Student: The target is tetratricopeptide repeat protein 30: MTAIKDGEYTATIYKLIKDGQYVEAIHILNSQLQKHTKSRAALSLLGYCYYHIQDFTNSAECYEQLTQLHPEVEEYKVYYAQSLYKAGAYPEATKASFVLDNPSSHIKVRRVPSAALKI

The starting nanobody is: QVQLQESGGGLVQAGGSLRLSCAASGRIDSDFNMGWFRQAPGKEREFVTAIRGLTGTTNYADSVKGRFTISRDNAKNTAYLQMNSLKPEDTAVYYCAGSNGFLLRNADNYDYWGQGTQVTVSS

Folding the sequences together gives this model.
């Protein structure tokens, strides 16, 4: 098991994701977020990883925090609503969709979040 | 190896207040987070609030924000839930929970649970 140095966490996490090792990436991101609880990069990657392992409840929590920390980024509101919809939380997903500023964003709610957009 | 014990539940009239306590014992790491969930009859367990061990940062469900306050005494490893302006819809069994993970709203992320304490709010 190789120790991860400061500054190498991002490269290590991206490699794990590229290799499909989402659970391993989640473990590292959880540890990182305990110390850096508002990290935009770590939250985005964590939400992405949970989405891909179909843990939509945890994915939604990540994107909810991102919408609160970065209310100017509409994509996080879309990903939050998408995760709620996939989790079967339809009343909550509908409510989250009503705060979107753009009608085309409602269409996006039914689409899978893109790795390129969230990373 | 963490044990959680709730106390302070009971019967209270609508508009009233109640304070719950949760004492944690055993091996308590500095990043041990504590939270409260509740379950009404016939409903799924729902998140109420949580507080982080490392930062003291709090998180509240929308349904309780402004009425409930979580706090923590780290010297006693005890979390407190002050519940004000209680409504009949707050009637539930309240569970204390503990986790060393980051995400605190999903009950599946909690490894330690208390036995639960009944809170009943009469109309």
């Amino acid at each position: 098991m190789t120790a991860i140095k400061d500054g190498e966490y991002t490269a290590t996490i991206y490699k794990l994701i590229k290799d499909g090792q989402y659970v391993e990436a989640i473990h590292i991101l959880n540890s990182q977020l305990q110390k850096h609880t508002k990290s935009r990069a770590a939250l985005s990657l964590l939400g992405y990883c949970y989405y891909h392992i179909q843990d939509f409840t945890n994915s939604a929590e990540c994107y909810e925090q991102l919408t609160q920390l970065h209310p100017e980024v509409e994509e996080y509101k879309v990903y939050y609503a998408q995760s709620l919809y996939k989790a079967g939380a339809y009343p909550e997903a509908t409510k989250a969709s009503f705060v979107l500023d753009n009608p085309s964003s409602h269409i996006k709610v039914r689409r899978v979040p893109s790795a390129a957009l969230k990373i | 190896q963490v044990q959680l014990q709730e106390s302070g539940g009971g019967l209270v009239q609508a508009g009233g207040s109640l304070r719950l306590s949760c004492a944690a014992s055993g091996r308590i790491d500095s990043d041990f987070n504590m939270g409260w969930f509740r379950q009404a009859p016939g409903k799924e367990r729902e998140f109420v609030t949580a507080i982080r061990g490392l930062t003291g940062t709090t998180n509240y469900a929308d349904s309780v924000k402004g009425r409930f306050t979580i706090s923590r005494d780290n010297a006693k490893n005890t979390a407190y839930l002050q519940m004000n302006s209680l409504k009949p819809e707050d009637t539930a069994v309240y569970y204390c929970a503990g986790s060393n993970g980051f995400l605190l709203r999903n009950a599946d992320n909690y490894d330690y649970w208390g036995q639960g304490t009944q809170v009943t709010v009469s109309s």

Where do they meet?

Tutor: All structures and binding effects here are predicted, not measured. Numbering is sequential along each chain. The site is mostly helical: in the binder's CDR3 loop, Phe102 lies against target Leu33, Thr37 and Leu43, while Leu103 nestles among target Leu46, Tyr50 and Cys62.

Student: Is the CDR3 mutant G101S, L103V, L104F an improvement over the start?

Tutor: No, it's a large predicted step backward, with no reliable pose. Valine may be too short to reach target Leu46 and Tyr50 as Leu103 does, though any of the edits could be responsible.

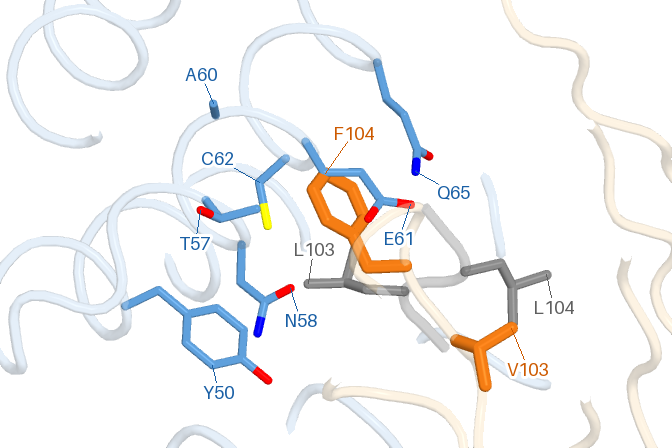
L103V and L104F on the earlier pose near target Tyr50 and Glu61, with old side chains gray, new ones orange and target residues blue. In every panel, a dashed line is a polar contact in that particular model; some don't hold up in repeat predictions, and the text doesn't count them.

Student: Is complex formation favoured or disfavoured by L54I, L103V and L104V?

Tutor: Strongly disfavoured in the model, which cannot place the binder confidently. Leu54 in CDR2 originally touches target Gln34, and Leu104 makes a backbone hydrogen bond to target Glu61. L103V is again a suspect, but isn't isolated.

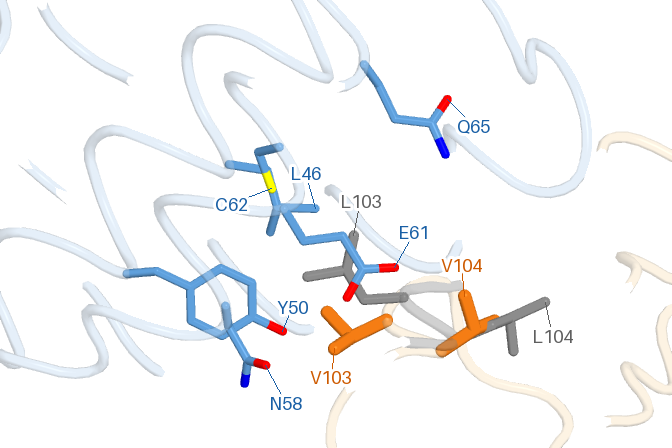
L103V and L104V near target Leu46, Tyr50 and Glu61.

Student: Does R52Y compromise binding?

Tutor: Yes, predicted binding suffers and the pose becomes uncertain. Arg52 in CDR2 only grazes target Gln34, Thr37 and Gln65, so its contacts hardly explain this.

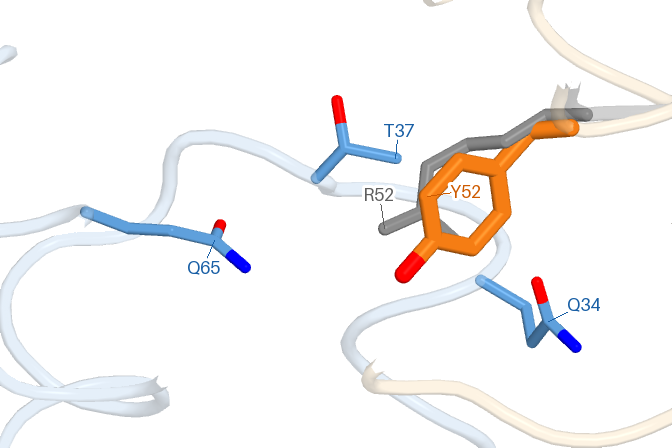
R52Y on the earlier pose near target Gln34, Thr37 and Gln65.

Student: Is binding gained or reduced with G101H, F102P and N106R?

Tutor: Gained, by a wide predicted margin, making this the running best. Gly101 offered a backbone hydrogen bond to target Gln34; His101 rests against target Asn30, Leu33 and Gln34 and bonds to Asn30's backbone. Pro102 keeps phenylalanine's contacts with target Leu33 and Thr37, perhaps stiffening the loop. Position 106 switches its hydrogen bond from target Asn58 to His27.

The pose shifts too: binder Leu54 and Asn100 release target Gln34, while binder Arg52 and Lys65 form salt bridges with target Glu61 and Glu92 respectively. No single edit can take the credit.

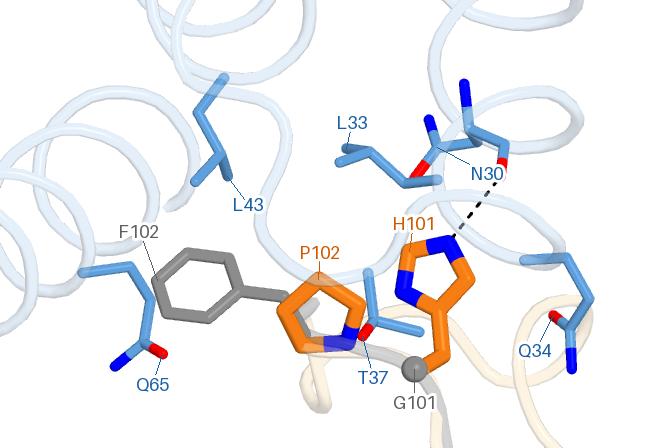
F102P and G101H near target Asn30, Leu33 and Thr37, with the old binder laid onto the new pose.

Student: Does R52K with R105K improve on that?

Tutor: No, it's a major predicted setback, without a dependable pose. Arg52 also hydrogen-bonds to target Gln65, and Arg105 lies along target Thr57 and Glu61. Lysine keeps the charge, so arginine's reach or flat, branched tip may matter at one or both positions.

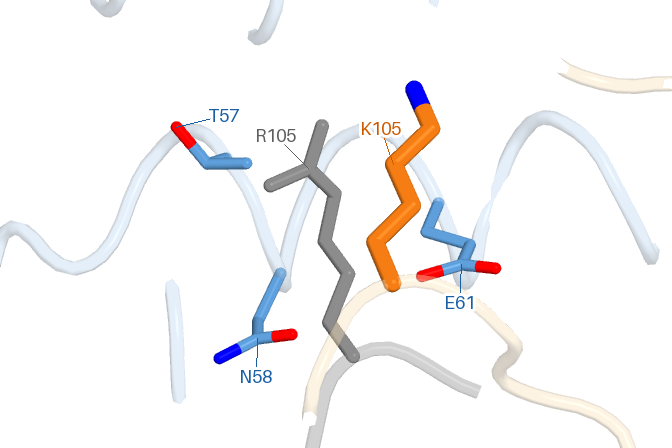
R105K near target Thr57, Asn58 and Glu61.

Student: Do R52T, H101S and L104S favour or disfavour the complex?

Tutor: They heavily disfavour it in the prediction, leaving placement unresolved. These small polar side chains probably cannot replace Arg52's salt bridge or His101's packing.

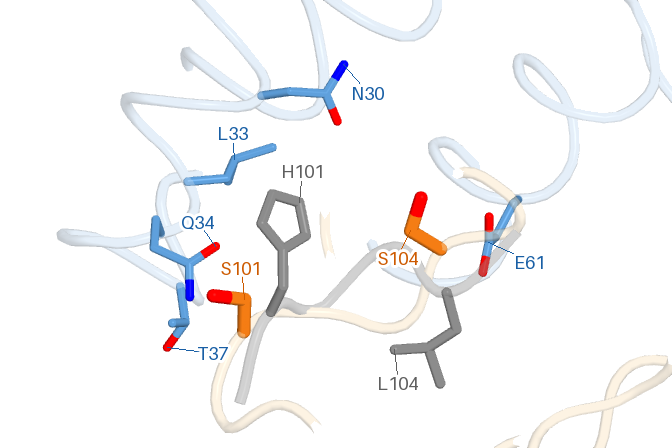
H101S and L104S on the earlier pose near target Leu33 and Glu61.

Student: Does N109Y, in CDR3, compromise binding?

Tutor: Yes, it's expected to. Asn109 hydrogen-bonds to target Asn30; tyrosine leans on it instead and bonds to target Gln34, Tyr50 and Asn58. Meanwhile, binder Leu103 leaves target Leu43 and Leu46, and that lost hydrophobic contact may outweigh the new bonds.

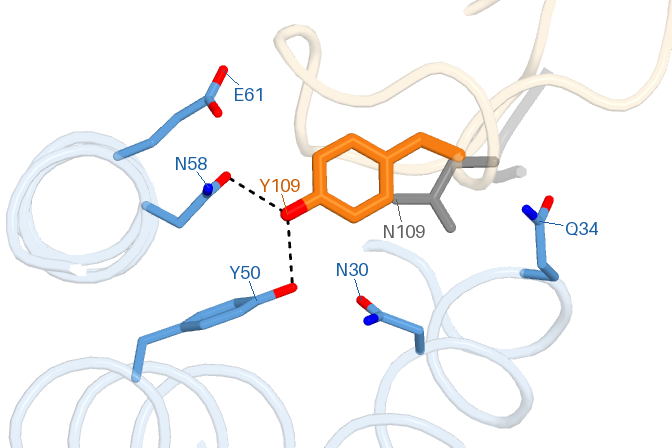
N109Y near target Asn30, Tyr50 and Asn58.

Student: Is binding gained or reduced with R52F, P102Y and N109G?

Tutor: Sharply reduced in the model, with no trustworthy pose. Phenylalanine cannot form a salt bridge with target Glu61, tyrosine may crowd proline's place by target Leu33, and glycine has no side chain to offer target Asn30.

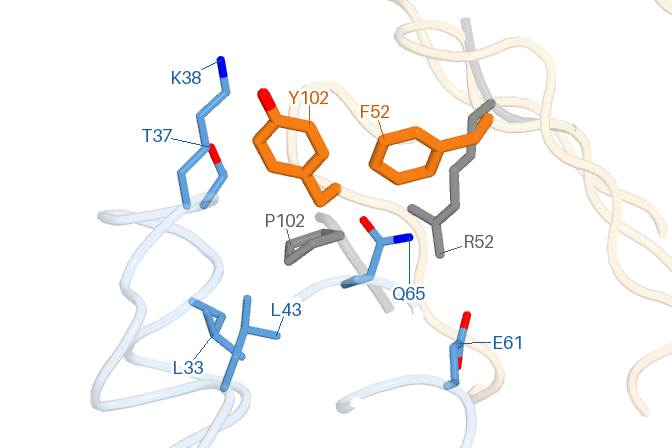
P102Y and R52F on the earlier pose near target Leu33 and Glu61.

Student: Is the R52N, N100I, R106H mutant an improvement?

Tutor: No, it's predicted to be far worse, and its position is unclear. Asn100 only brushes target Thr37, so losing the arginines that reach target Glu61 and His27 seems the likelier cause.

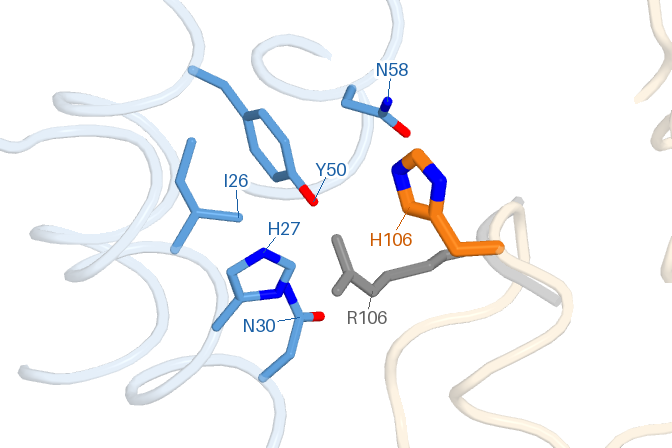
R106H on the earlier pose near target His27 and Asn30.

Student: Is complex formation favoured by N59S, R106Q and N109S?

Tutor: Disfavoured, the model says. Position 59 loses a faint contact with target Glu61. Gln106 bonds to target Asn30 and Tyr50 rather than His27, and Ser109 trades target Asn30 for a backbone bond to Gln34. Binder Lys65 also loses its salt bridge. The replacement bonds apparently don't compensate.

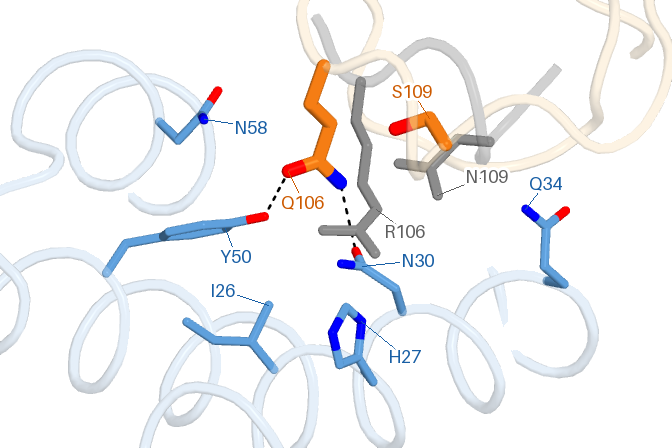
R106Q and N109S near target His27, Asn30 and Tyr50.

Student: Does L103M compromise binding?

Tutor: No, it's a predicted improvement, and joins the running best. Methionine keeps target Leu46, Glu61 and Cys62, gives up Leu43, and adds Tyr50 and Asn58. Its longer, flexible chain plausibly fits this partly hydrophobic patch better than branched leucine.

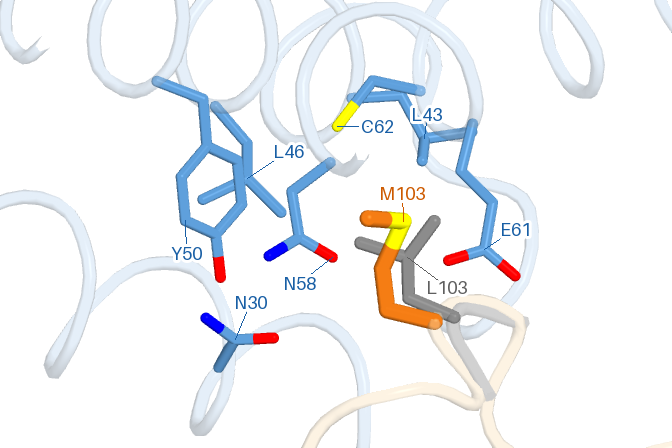
L103M near target Leu46, Tyr50 and Asn58.

Student: Is binding gained or reduced with N100S and H101V?

Tutor: Reduced, by prediction. Ser100 picks up target Gln34, but Val101 retains only target Leu33, losing histidine's hydrogen bond and broader packing. Binder Arg52 also leaves target Gln65. These losses may outweigh gains such as its salt bridge with target Glu64.

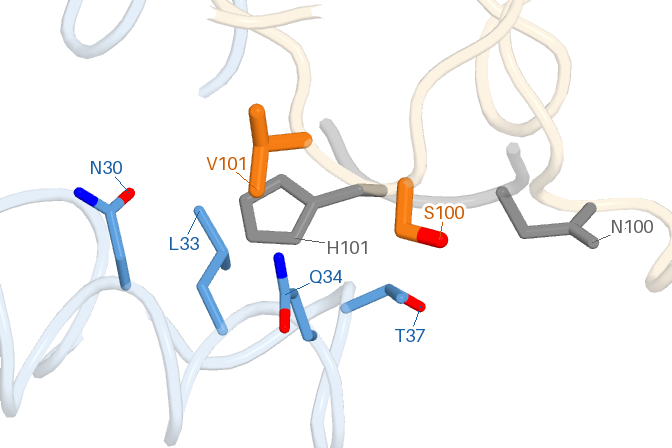
H101V and N100S near target Asn30, Leu33 and Gln34.

Student: Do P102M, M103H and N109T improve on the running best?

Tutor: No, computed binding falls steeply and no convincing pose emerges. Polar histidine may suit target Leu46 poorly, but proline's rigidity and Asn109's amide disappear with it.

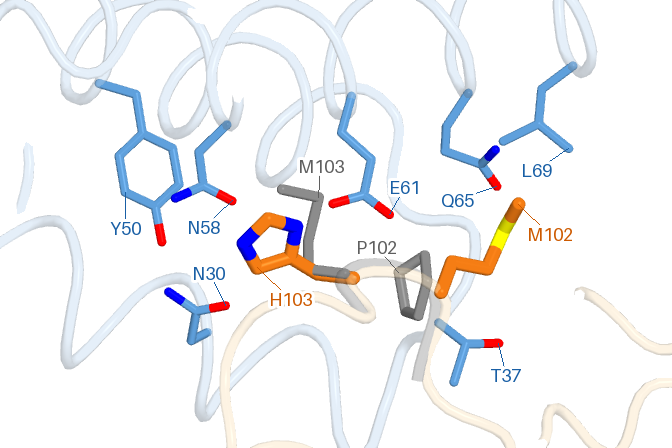
M103H and P102M on the earlier pose near target Thr37 and Tyr50.

Student: Does T57H, in the binder's CDR2, favour or disfavour the complex?

Tutor: Neither; predicted formation is about the same, so threonine stays. It skims target Glu64 and Gln68, whereas histidine packs against Gln68 and hydrogen-bonds to it. That contact seems to add little.

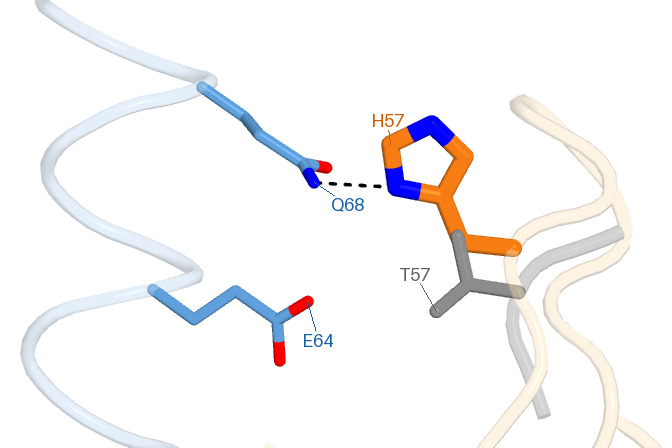
T57H near target Glu64 and Gln68.

Student: Does T57S with S99T compromise binding?

Tutor: No, modelled binding improves, and both edits carry forward. Ser57 has no lasting target contact, and Thr99 in CDR3 only grazes target Gln34, as serine did. The contacts don't explain the gain.

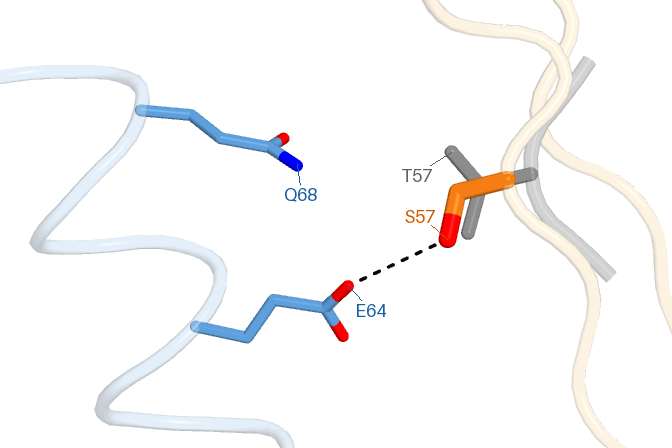
T57S near target Glu64 and Gln68.

Student: Is binding gained or reduced with T99S and N109Y?

Tutor: Greatly reduced in the prediction. Ser99 makes no steady contact, and Tyr109 swaps hydrogen bonds with target Asn30 and Gln34 for one with Tyr50. Binder Met103 loses target Tyr50, and binder Arg106 loses target His27. As before, the bulky ring may disturb its neighbours.

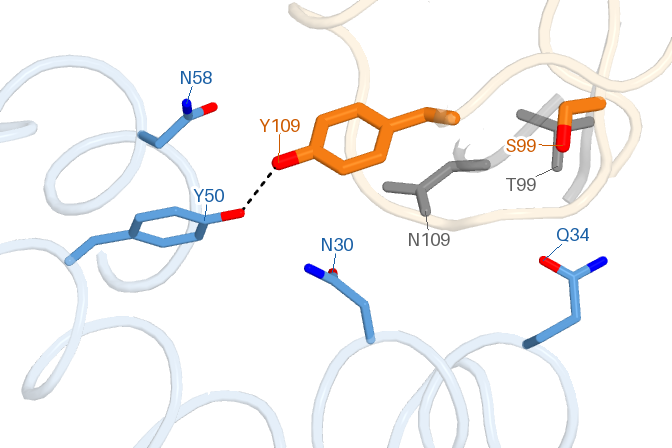
N109Y and T99S near target Asn30, Gln34 and Tyr50.

Student: Is S57D an improvement?

Tutor: No, it's predicted to be on par, so serine stays. Aspartate gains a hydrogen bond to target Gln68 but sits near negatively charged target Glu64; the effects may cancel.

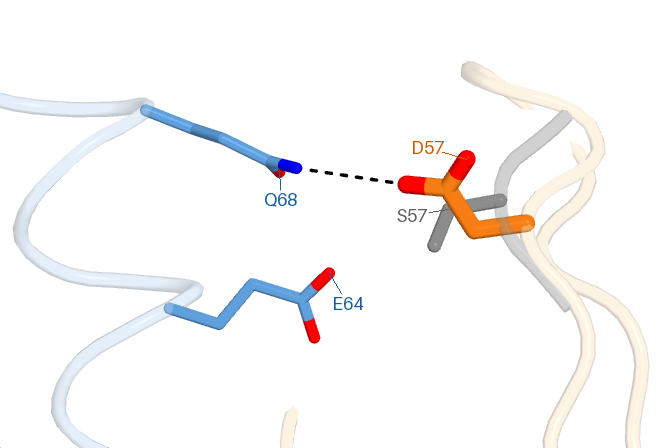
S57D near target Glu64 and Gln68.

Student: Is complex formation favoured or disfavoured by R105E and N109K?

Tutor: Strongly disfavoured in the model, with no settled pose. Arg105 lies against target Thr57, where glutamate might be repelled by nearby target Glu61. Lysine may also fail to reproduce Asn109's fit against target Asn30.

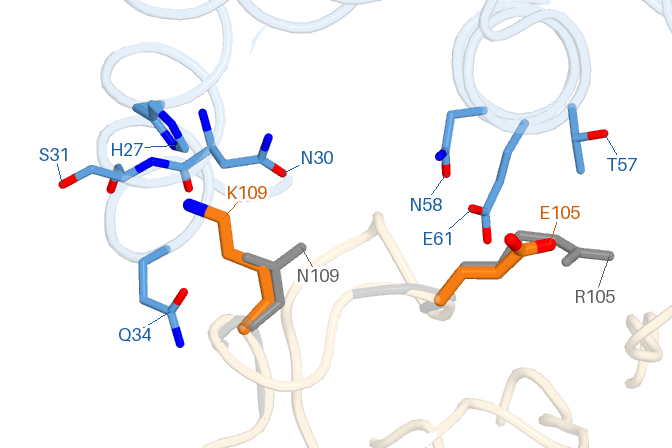
R105E and N109K on the earlier pose near target Asn30, Thr57 and Glu61.

Student: Which design is best overall?

Tutor: The one carrying T57S, S99T, G101H, F102P, L103M and N106R, predicted to bind far better than the start, with a confidently modelled interface: QVQLQESGGGLVQAGGSLRLSCAASGRIDSDFNMGWFRQAPGKEREFVTAIRGLTGSTNYADSVKGRFTISRDNAKNTAYLQMNSLKPEDTAVYYCAGTNHPMLRRADNYDYWGQGTQVTVSS

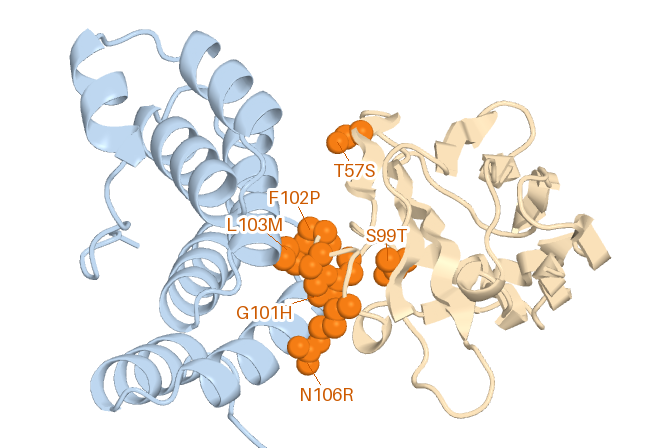
The final complex, with the target pale blue, the binder pale orange and side chains that differ from the start as orange spheres.

Student: What does this target want from a binder?

Tutor: The predictions favour a closely packed CDR3: histidine at 101 against target Asn30, Leu33 and Gln34, compact proline at 102 against target Leu33, Thr37 and Leu43, and flexible, hydrophobic methionine at 103 against target Leu46, Tyr50 and Cys62. Of those, only methionine's gain is isolated.

Around that core, they favour polar partners: binder Arg52 for target Glu61 and Gln65, Arg106 for target His27, and Asn109 for target Asn30, with Leu104's backbone bond to target Glu61 and Arg105 beside target Thr57.

They disfavour replacing Arg52 or putting tyrosine at 109. Shrinking His101, shortening residue 103 and changing Arg105 also look unfavourable, though only tested alongside other edits. Extra hydrogen bonds from binder position 57 bring no predicted benefit.